# Shaping a nanobody against a cell division inhibitor

The target was a cell division inhibitor protein, or possibly one domain of it: MVHQHYGTQTVNRGAVQPGMLVKHNNSTWTASANARGRLYLHRGIERTYTKDLLVEVYLNGLGNGLSH

The binder began as this 119-residue nanobody: EVQLLESGGGLVQPGGSLRLSCAASGRISSDAPMAWFRQAPGKERELVSEIIFGSTTFYADSVKGRFTISRDNSKNTLYLQMNSLKPEDTAVYYCNAIEYYGDRGETYWGQGTLVTVSS

Computed backbone of the complex, before any changes:
Amino acid sequence: MVHQHYGTQTVNRGAVQPGMLVKHNNSTWTASANARGRLYLHRGIERTYTKDLLVEVYLNGLGNGLSH
Amino acid sequence: EVQLLESGGGLVQPGGSLRLSCAASGRISSDAPMAWFRQAPGKERELVSEIIFGSTTFYADSVKGRFTISRDNSKNTLYLQMNSLKPEDTAVYYCNAIEYYGDRGETYWGQGTLVTVSS
């Protein structure tokens, strides 16, 4: 659950670190892994991955990726 | 069809250790993510740890440094080594796997194994 964020930014998939919050398919996901061209995401008991070259991440108040 | 069977749960004192095992019957690709989830009384089921490609791991912050996930593909078995157990680790622990077929995934759950950490 994202309690507070300062907007989103589109970044290359390769820049996403585990723990970062990602907006994907109009939902908020937590990155669990980024390996072999796939960014693995989880939300509660749901899991998925994306191969999109560009992904949207939530930002904290310093303009950096918001982590959970 | 894939069936997952957990074992290794039990009662342990704070500071103790347990090793959970999850035997998979049927075929799960070595690339399929496998994971441990847990559900404490009155709480939602939460991801504890995940292993992808047999080697890339994720841990919830609450268990980092204390729990270790591993997978033995030759035995078709997933493990969770739980050290320095705390009362807040008390939960039913579930083994999970997801097989992806393109952009769709088929999810398999075990029945769960109870871990109780109490004095």

Every structure here was computed, and each mutation was judged from a prediction of the interface, with nothing measured in the lab. Residues are numbered sequentially along each chain, not by an antibody scheme.

The site lay mostly on the target's β-strands. In the starting model, target Arg47 formed a salt bridge with binder Glu50 and a hydrogen bond with binder Asn96. Of the nanobody's binding loops, CDR1 touched target Tyr40, CDR2 covered a surface including Ser32, Ala35 and His42, and CDR3 reached Thr48 and Tyr49. The binder's framework also took part, with Phe37, Arg45 and Trp109 gathered around target Ile45.

## CDR2 beside target Ala35

The first variant carried T56F, at a CDR2 threonine that only grazed target Ala33 and Ala35. Predicted binding was stronger, and this variant became the template, the best design so far and the base for further mutations. Binder Phe56 rested against target Ala35. An alanine offers little more than a methyl group and the backbone around it, and a broad, flat ring probably covered that shallow surface better than a short threonine could.

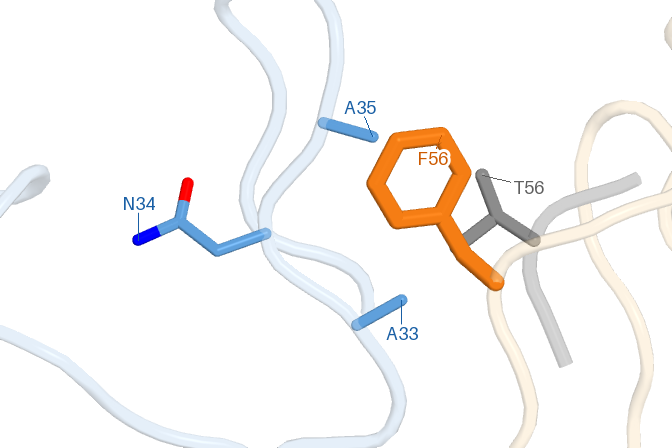
T56F beside target Ala33, Asn34 and Ala35, with the old side chain in gray, the new one in orange and the target's residues in blue. Each close-up shows one of several predicted models, with close polar atoms joined by dashes; the text counts only contacts that most of the models share.

## Around target Tyr40 and Arg47

In CDR3, I98Y replaced an isoleucine that lay against target Arg47. The mutation was computed to be unfavorable and was dropped. The tyrosine still touched the arginine, but contacts shifted elsewhere: binder Asp31 gained a salt bridge to target Arg38 and binder Phe58 reached target Gly19, while binder Pro33 and Arg45 lost target Tyr40 and Ile45, respectively. The larger ring may have nudged the nanobody into a poorer fit.

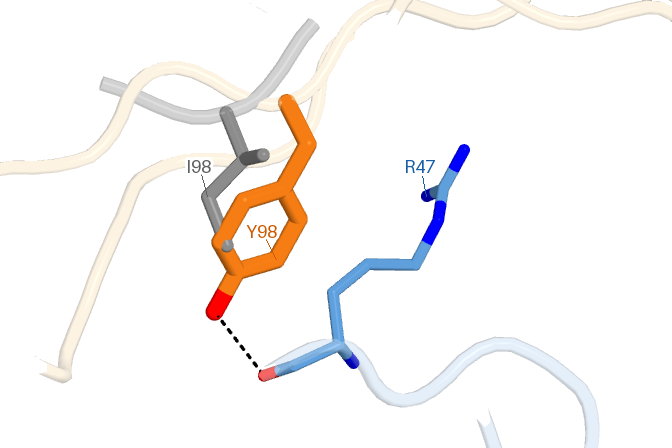
I98Y next to target Arg47.

The next variant combined P33V and Y100F. Binder Pro33 had touched target Tyr40, while binder Tyr100 had lain against target Thr48 and Tyr49 and hydrogen-bonded to the Thr48 backbone. The pair was predicted to stabilize the complex, and both mutations joined T56F in the template.

Binder Val33 kept the contact with target Tyr40. Binder Phe100 gave up the hydrogen bond but now touched target Tyr40 and Arg47 as well as Thr48 and Tyr49, and binder Glu50 settled against target Ser32. Without its hydroxyl, the ring may have been free to nestle among the target's side chains, though neither mutation was tried alone to separate their effects.

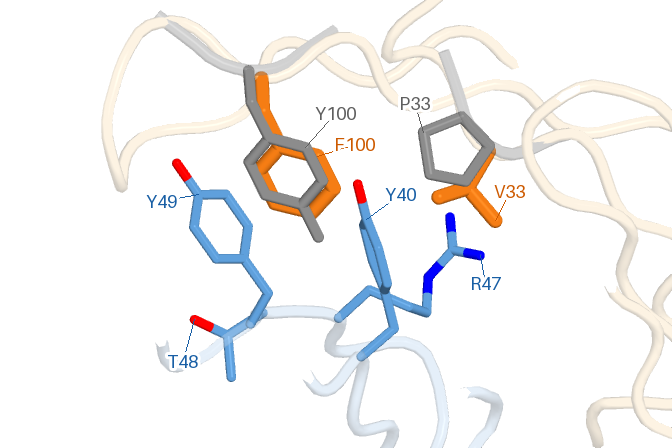
Y100F and P33V with target Tyr40, Arg47, Thr48 and Tyr49.

N96D and F100Q then changed both the asparagine that hydrogen-bonded to target Arg47 and the new phenylalanine spanning target Tyr40, Arg47, Thr48 and Tyr49. Predicted binding was weaker, so the template stood. Binder Asp96 made a salt bridge with the arginine, but Gln100 found no lasting partner. Binder Tyr101 moved onto target Tyr40 and Arg47, and binder Asp61 touched target His68. Losing the ring plausibly cost more than these contacts returned, although the aspartate could also have contributed.

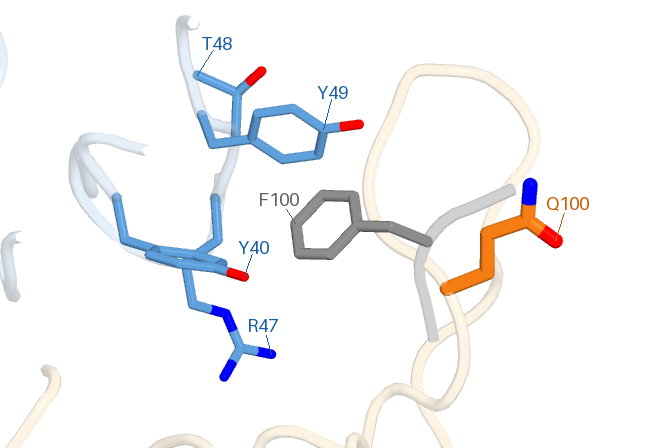
F100Q with target Tyr40, Arg47, Thr48 and Tyr49.

## CDR2 along the target's Ser32 strand

F56M put a flexible methionine in place of the ring resting on target Ala35. This was predicted to destabilize the complex and was not kept. Binder Met56 still reached the alanine, which suggests that the shape or rigidity of the side chain mattered beyond simply making a hydrophobic contact.

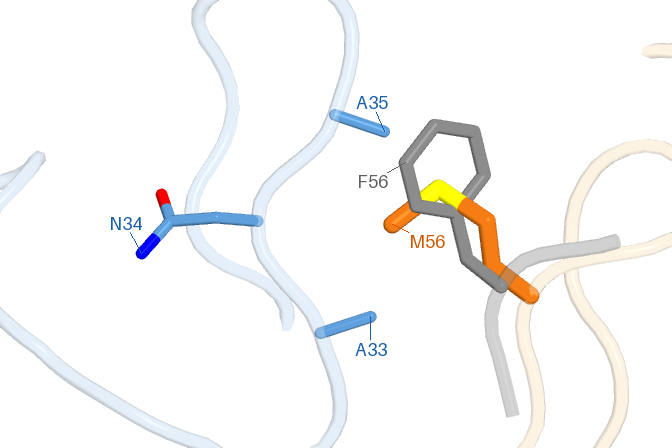
F56M beside target Ala33, Asn34 and Ala35.

E50Y came paired with D103M in CDR3. Binder Glu50 had hydrogen-bonded to target Ser32 and formed a salt bridge with target Arg47, whereas binder Asp103 had no consistent contact. Predicted binding was far weaker, and both mutations were discarded. The nanobody could not be placed reliably on the target, so there were no new contacts to read. Exchanging a well-connected carboxylate for a bulky ring is the likelier cause, but the pair leaves that unproven.

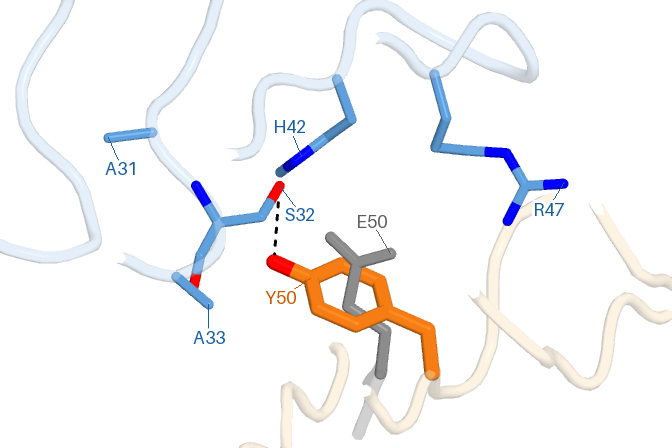
E50Y among target Ala31, Ser32, Ala33, His42 and Arg47.

## CDR3 against target Arg47

I98W placed the largest aromatic side chain where isoleucine had touched target Arg47. It was computed to be strongly unfavorable, and the isoleucine stayed. Binder Trp98 spread over target Tyr40, Arg47, Thr48 and Tyr49, while binder Phe100 lost its hold on the arginine and threonine. The rings apparently competed for the same surface. As with tyrosine here, extra bulk seemed to come at the expense of other residues' contacts.

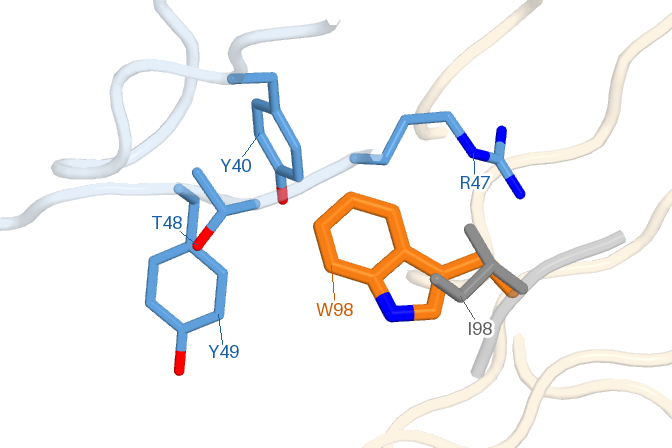
I98W with target Tyr40, Arg47, Thr48 and Tyr49.

N96S shortened the binder side chain that hydrogen-bonded to target Arg47. Predicted binding was essentially unchanged, and the template kept its asparagine. Serine preserved the hydrogen bond, so a small neutral acceptor appeared sufficient. Binder Glu50 lost its salt bridge to target Arg47 and its close fit against target Ser32, a hint that this salt bridge was not indispensable.

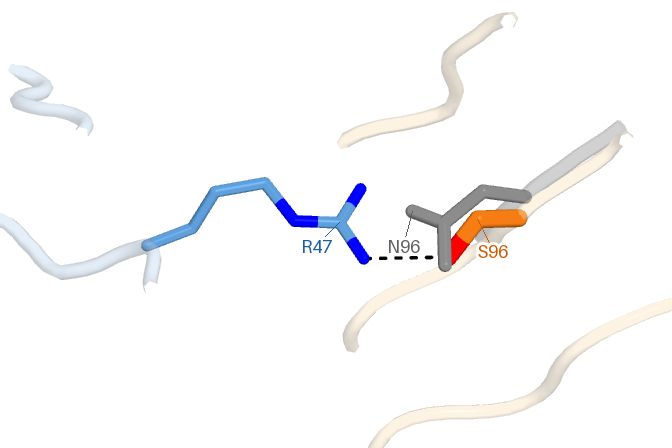
N96S next to target Arg47.

## The CDR2 rings and binder position 98

F56V and I98A together trimmed the binder side chains lying on target Ala35 and Arg47, respectively. The combination was predicted to destabilize the complex severely and was set aside. Binder Val56 still met the alanine, but Ala98 hardly reached the arginine, and binder Phe58 lost a contact it had in the template with target Thr30. Thinner packing at both positions probably added up, in unknown proportions.

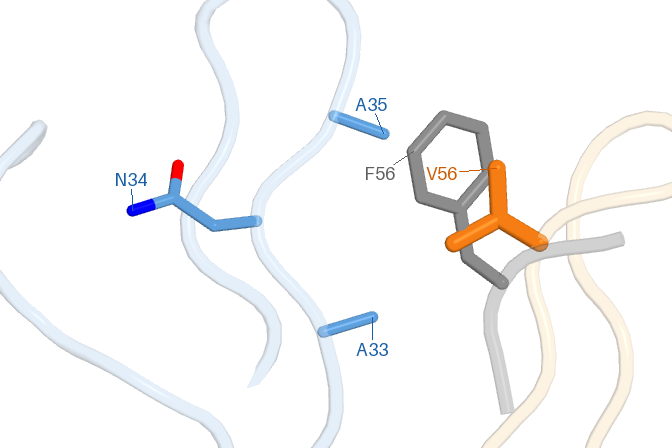
F56V beside target Ala33, Asn34 and Ala35.

Another double variant joined F58V to I98L. Binder Phe58 had stretched across target Thr30, Ser32 and His42, and binder Ile98 had leaned on target Arg47. Computed binding was much weaker, leaving the template as it was. No trustworthy arrangement of the complex emerged. Valine was probably too short to span the surface the ring had covered, though leucine's different branching may have hurt as well.

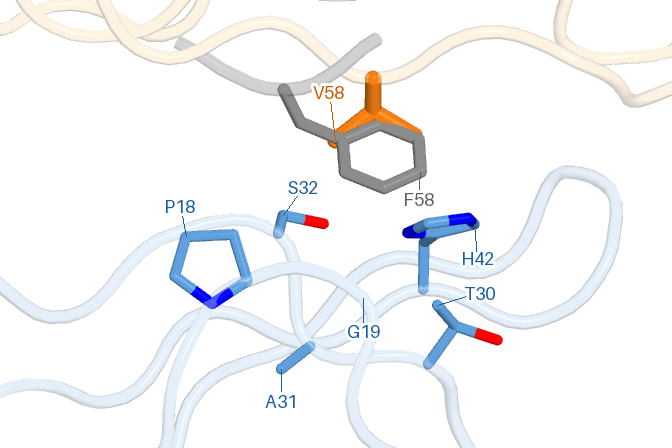
F58V with nearby target residues, including Thr30, Ser32 and His42.

F53Y added a hydroxyl to the ring lying on target Ala35 and Arg36, and its companion T57R replaced a threonine that skimmed target Pro18 and Ser32. The pair was computed to be about neutral and was not carried forward. Binder Tyr53 kept the ring's contacts and added a hydrogen bond to target Tyr40, while binder Arg57 only brushed target Ser32. A new hydrogen bond often just replaces one to water, which may explain the lack of gain.

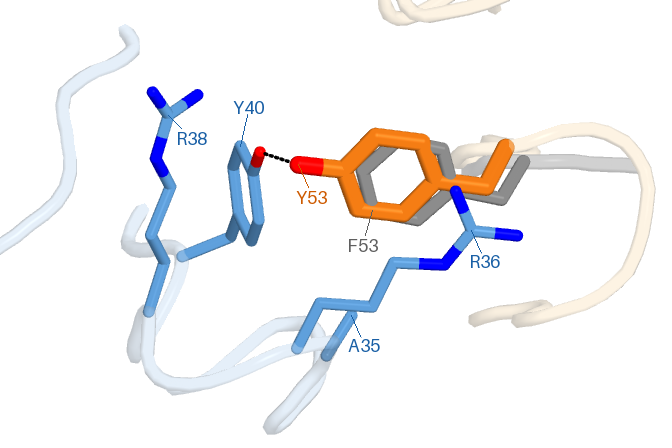
F53Y with target Ala35, Arg36, Arg38 and Tyr40.

With F56I, a β-branched side chain took the place of the ring on target Ala35. Predicted binding weakened, and phenylalanine remained. Binder Ile56 made only glancing contact with target Ala33 and Ala35, much like the original threonine, and binder Phe58 traded target Thr30 for Pro18. Isoleucine seemed to lack the ring's reach and flat face.

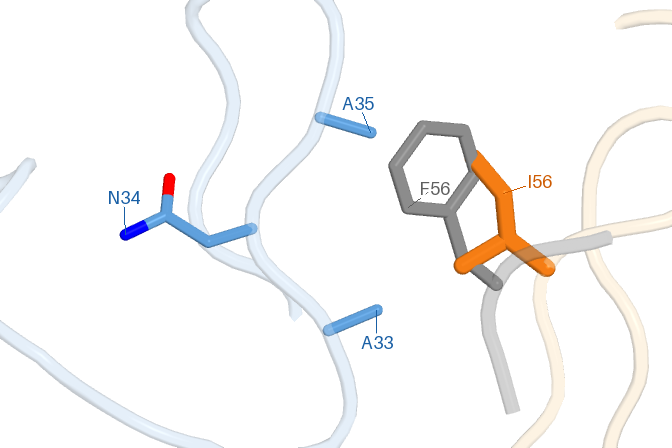
F56I beside target Ala33, Asn34 and Ala35.

## Charge near target Arg47

F100R introduced a positive charge where the binder's ring had sat among target Tyr40, Arg47, Thr48 and Tyr49. The change was computed to be highly unfavorable and was rejected. Binder Arg100 held no stable contact, and its neighbor Tyr101 took up target Tyr40, Arg47 and Thr48. This echoed the glutamine variant and suggested that the patch preferred a ring at position 100 to a flexible polar chain. Repulsion from the target's arginine may have deepened the loss.

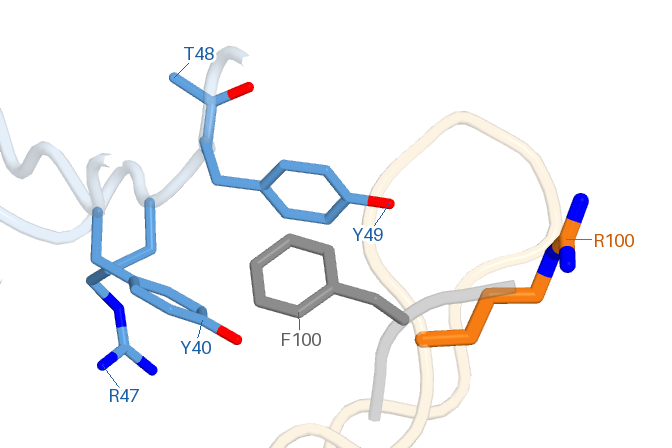
F100R with target Tyr40, Arg47, Thr48 and Tyr49.

N96E offered a negative charge in place of the asparagine hydrogen-bonded to target Arg47. Predicted binding fell sharply, so the mutation was dropped. The modelled complex was too uncertain for contacts to explain why. Since the smaller serine was tolerated, glutamate may have been too long, or its charge too costly to bury. Aspartate had also appeared in a variant with weaker predicted binding, though alongside another mutation.

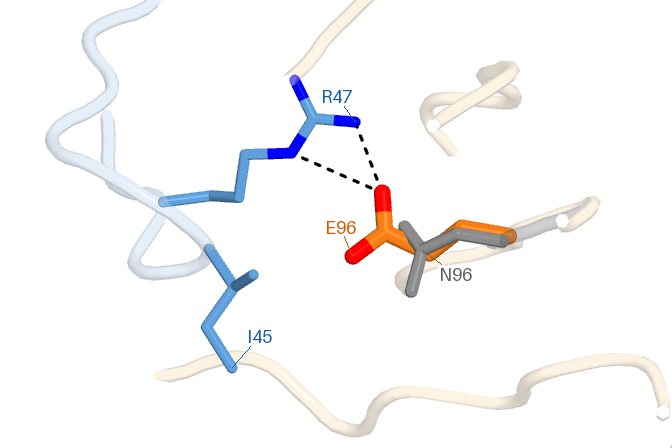
N96E near target Ile45 and Arg47.

## Over target Ala35 and Arg36

F56L swapped the ring on target Ala35 for leucine. It was predicted to destabilize the complex and was not adopted. Binder Leu56 scarcely touched the alanine. Methionine, isoleucine and leucine had now each fallen short of phenylalanine on their own, pointing to a preference for its flat shape over hydrophobicity in general.

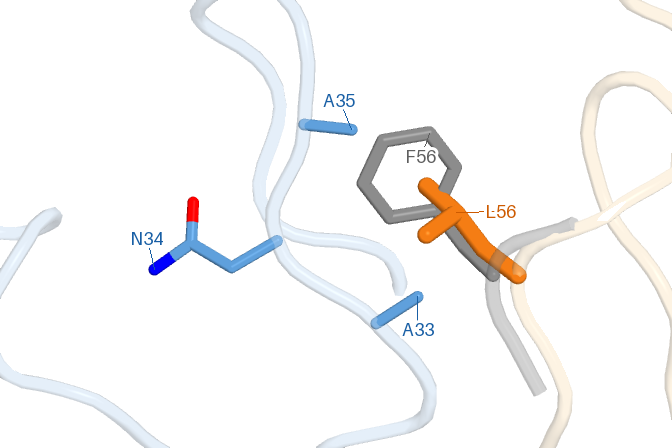
F56L beside target Ala33, Asn34 and Ala35.

F53W enlarged the ring that lay on target Ala35 and Arg36, while F56I again replaced the other ring on that alanine. Together they were computed to be unfavorable, and neither was kept. Binder Trp53 held only target Arg36, binder Ile56 just grazed target Ala33 and Ala35, and binder Phe58 lost target Thr30. The alanine patch was thus left poorly covered. F56I alone had already weakened predicted binding, so the tryptophan need not have been at fault.

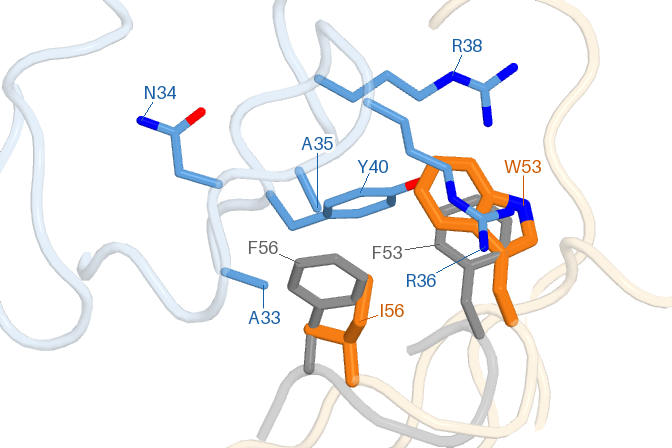
F53W and F56I with nearby target residues, including Ala35, Arg36 and Tyr40.

## The rim of the interface

In CDR1, D31P removed an aspartate that, in the template, formed a salt bridge with target Arg38. Predicted binding stayed about the same, and the aspartate was retained. Binder Pro31 made no persistent contact, and binder Glu50 no longer nestled against target Ser32. The lost salt bridge was probably worth little, as is common for charge pairs exposed to water.

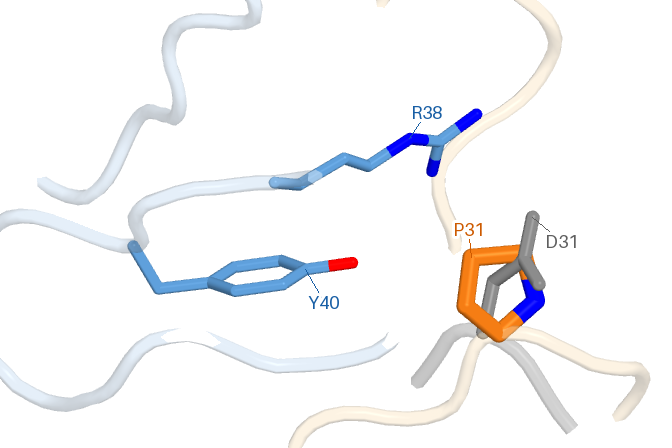
D31P near target Arg38 and Tyr40.

G54D in CDR2 and R104S in CDR3 altered residues that had no regular contact with the target. The pair had no clear effect on the computed stability of the complex, and the template was unchanged. Neither new side chain engaged the target, so the shift toward negative charge presumably fell too far from it to matter.

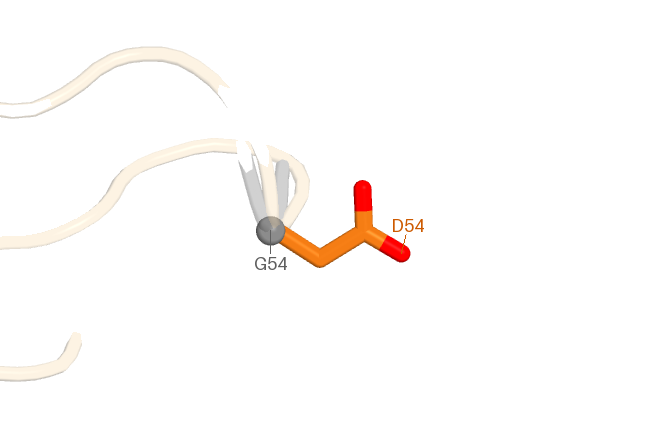
G54D, with no target residue close enough to be drawn.

## What this target wants from a binder

The best design carried P33V, T56F and Y100F. Its predicted binding was far stronger than that of the starting nanobody, although its interface was modelled with only moderate confidence.

Its sequence was: EVQLLESGGGLVQPGGSLRLSCAASGRISSDAVMAWFRQAPGKERELVSEIIFGSFTFYADSVKGRFTISRDNSKNTLYLQMNSLKPEDTAVYYCNAIEFYGDRGETYWGQGTLVTVSS

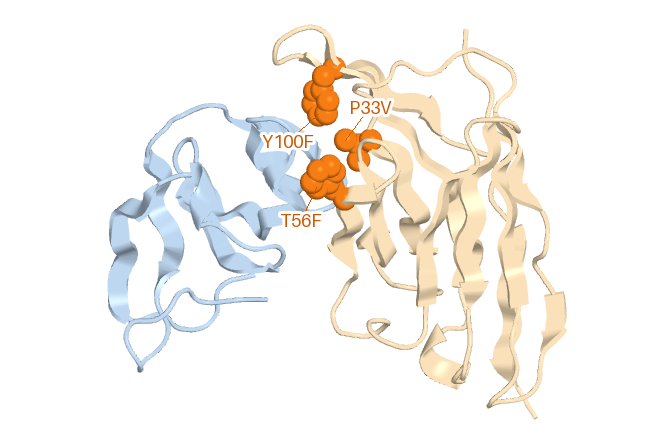
The whole final complex, with the target in pale blue, the binder in pale orange and the side chains that differ from the start as orange spheres.

The predictions favored flat, nonpolar rings on two parts of the target. At binder position 56, over target Ala35, phenylalanine outdid threonine and the aliphatic alternatives. At binder position 100, phenylalanine lay among target Tyr40, Arg47, Thr48 and Tyr49, and was favored together with valine at binder position 33.

Around target Arg47, the predictions favored a close fit: isoleucine at binder position 98 and a small, neutral hydrogen-bonding residue, asparagine or serine, at 96. They also supported keeping binder Glu50 and Phe58, though each was changed only in a double variant. The framework contacts with target Ile45 and His42 went untested.

The changes to avoid, by these predictions, were large rings at binder position 98, glutamate at 96, arginine and probably glutamine at 100, and loss of the ring at 56. Changes of charge at the rim made little computed difference. Overall, the models preferred side chains that covered the target's strands without crowding their neighbors, and an added hydrogen bond or salt bridge was no assurance of stronger predicted binding.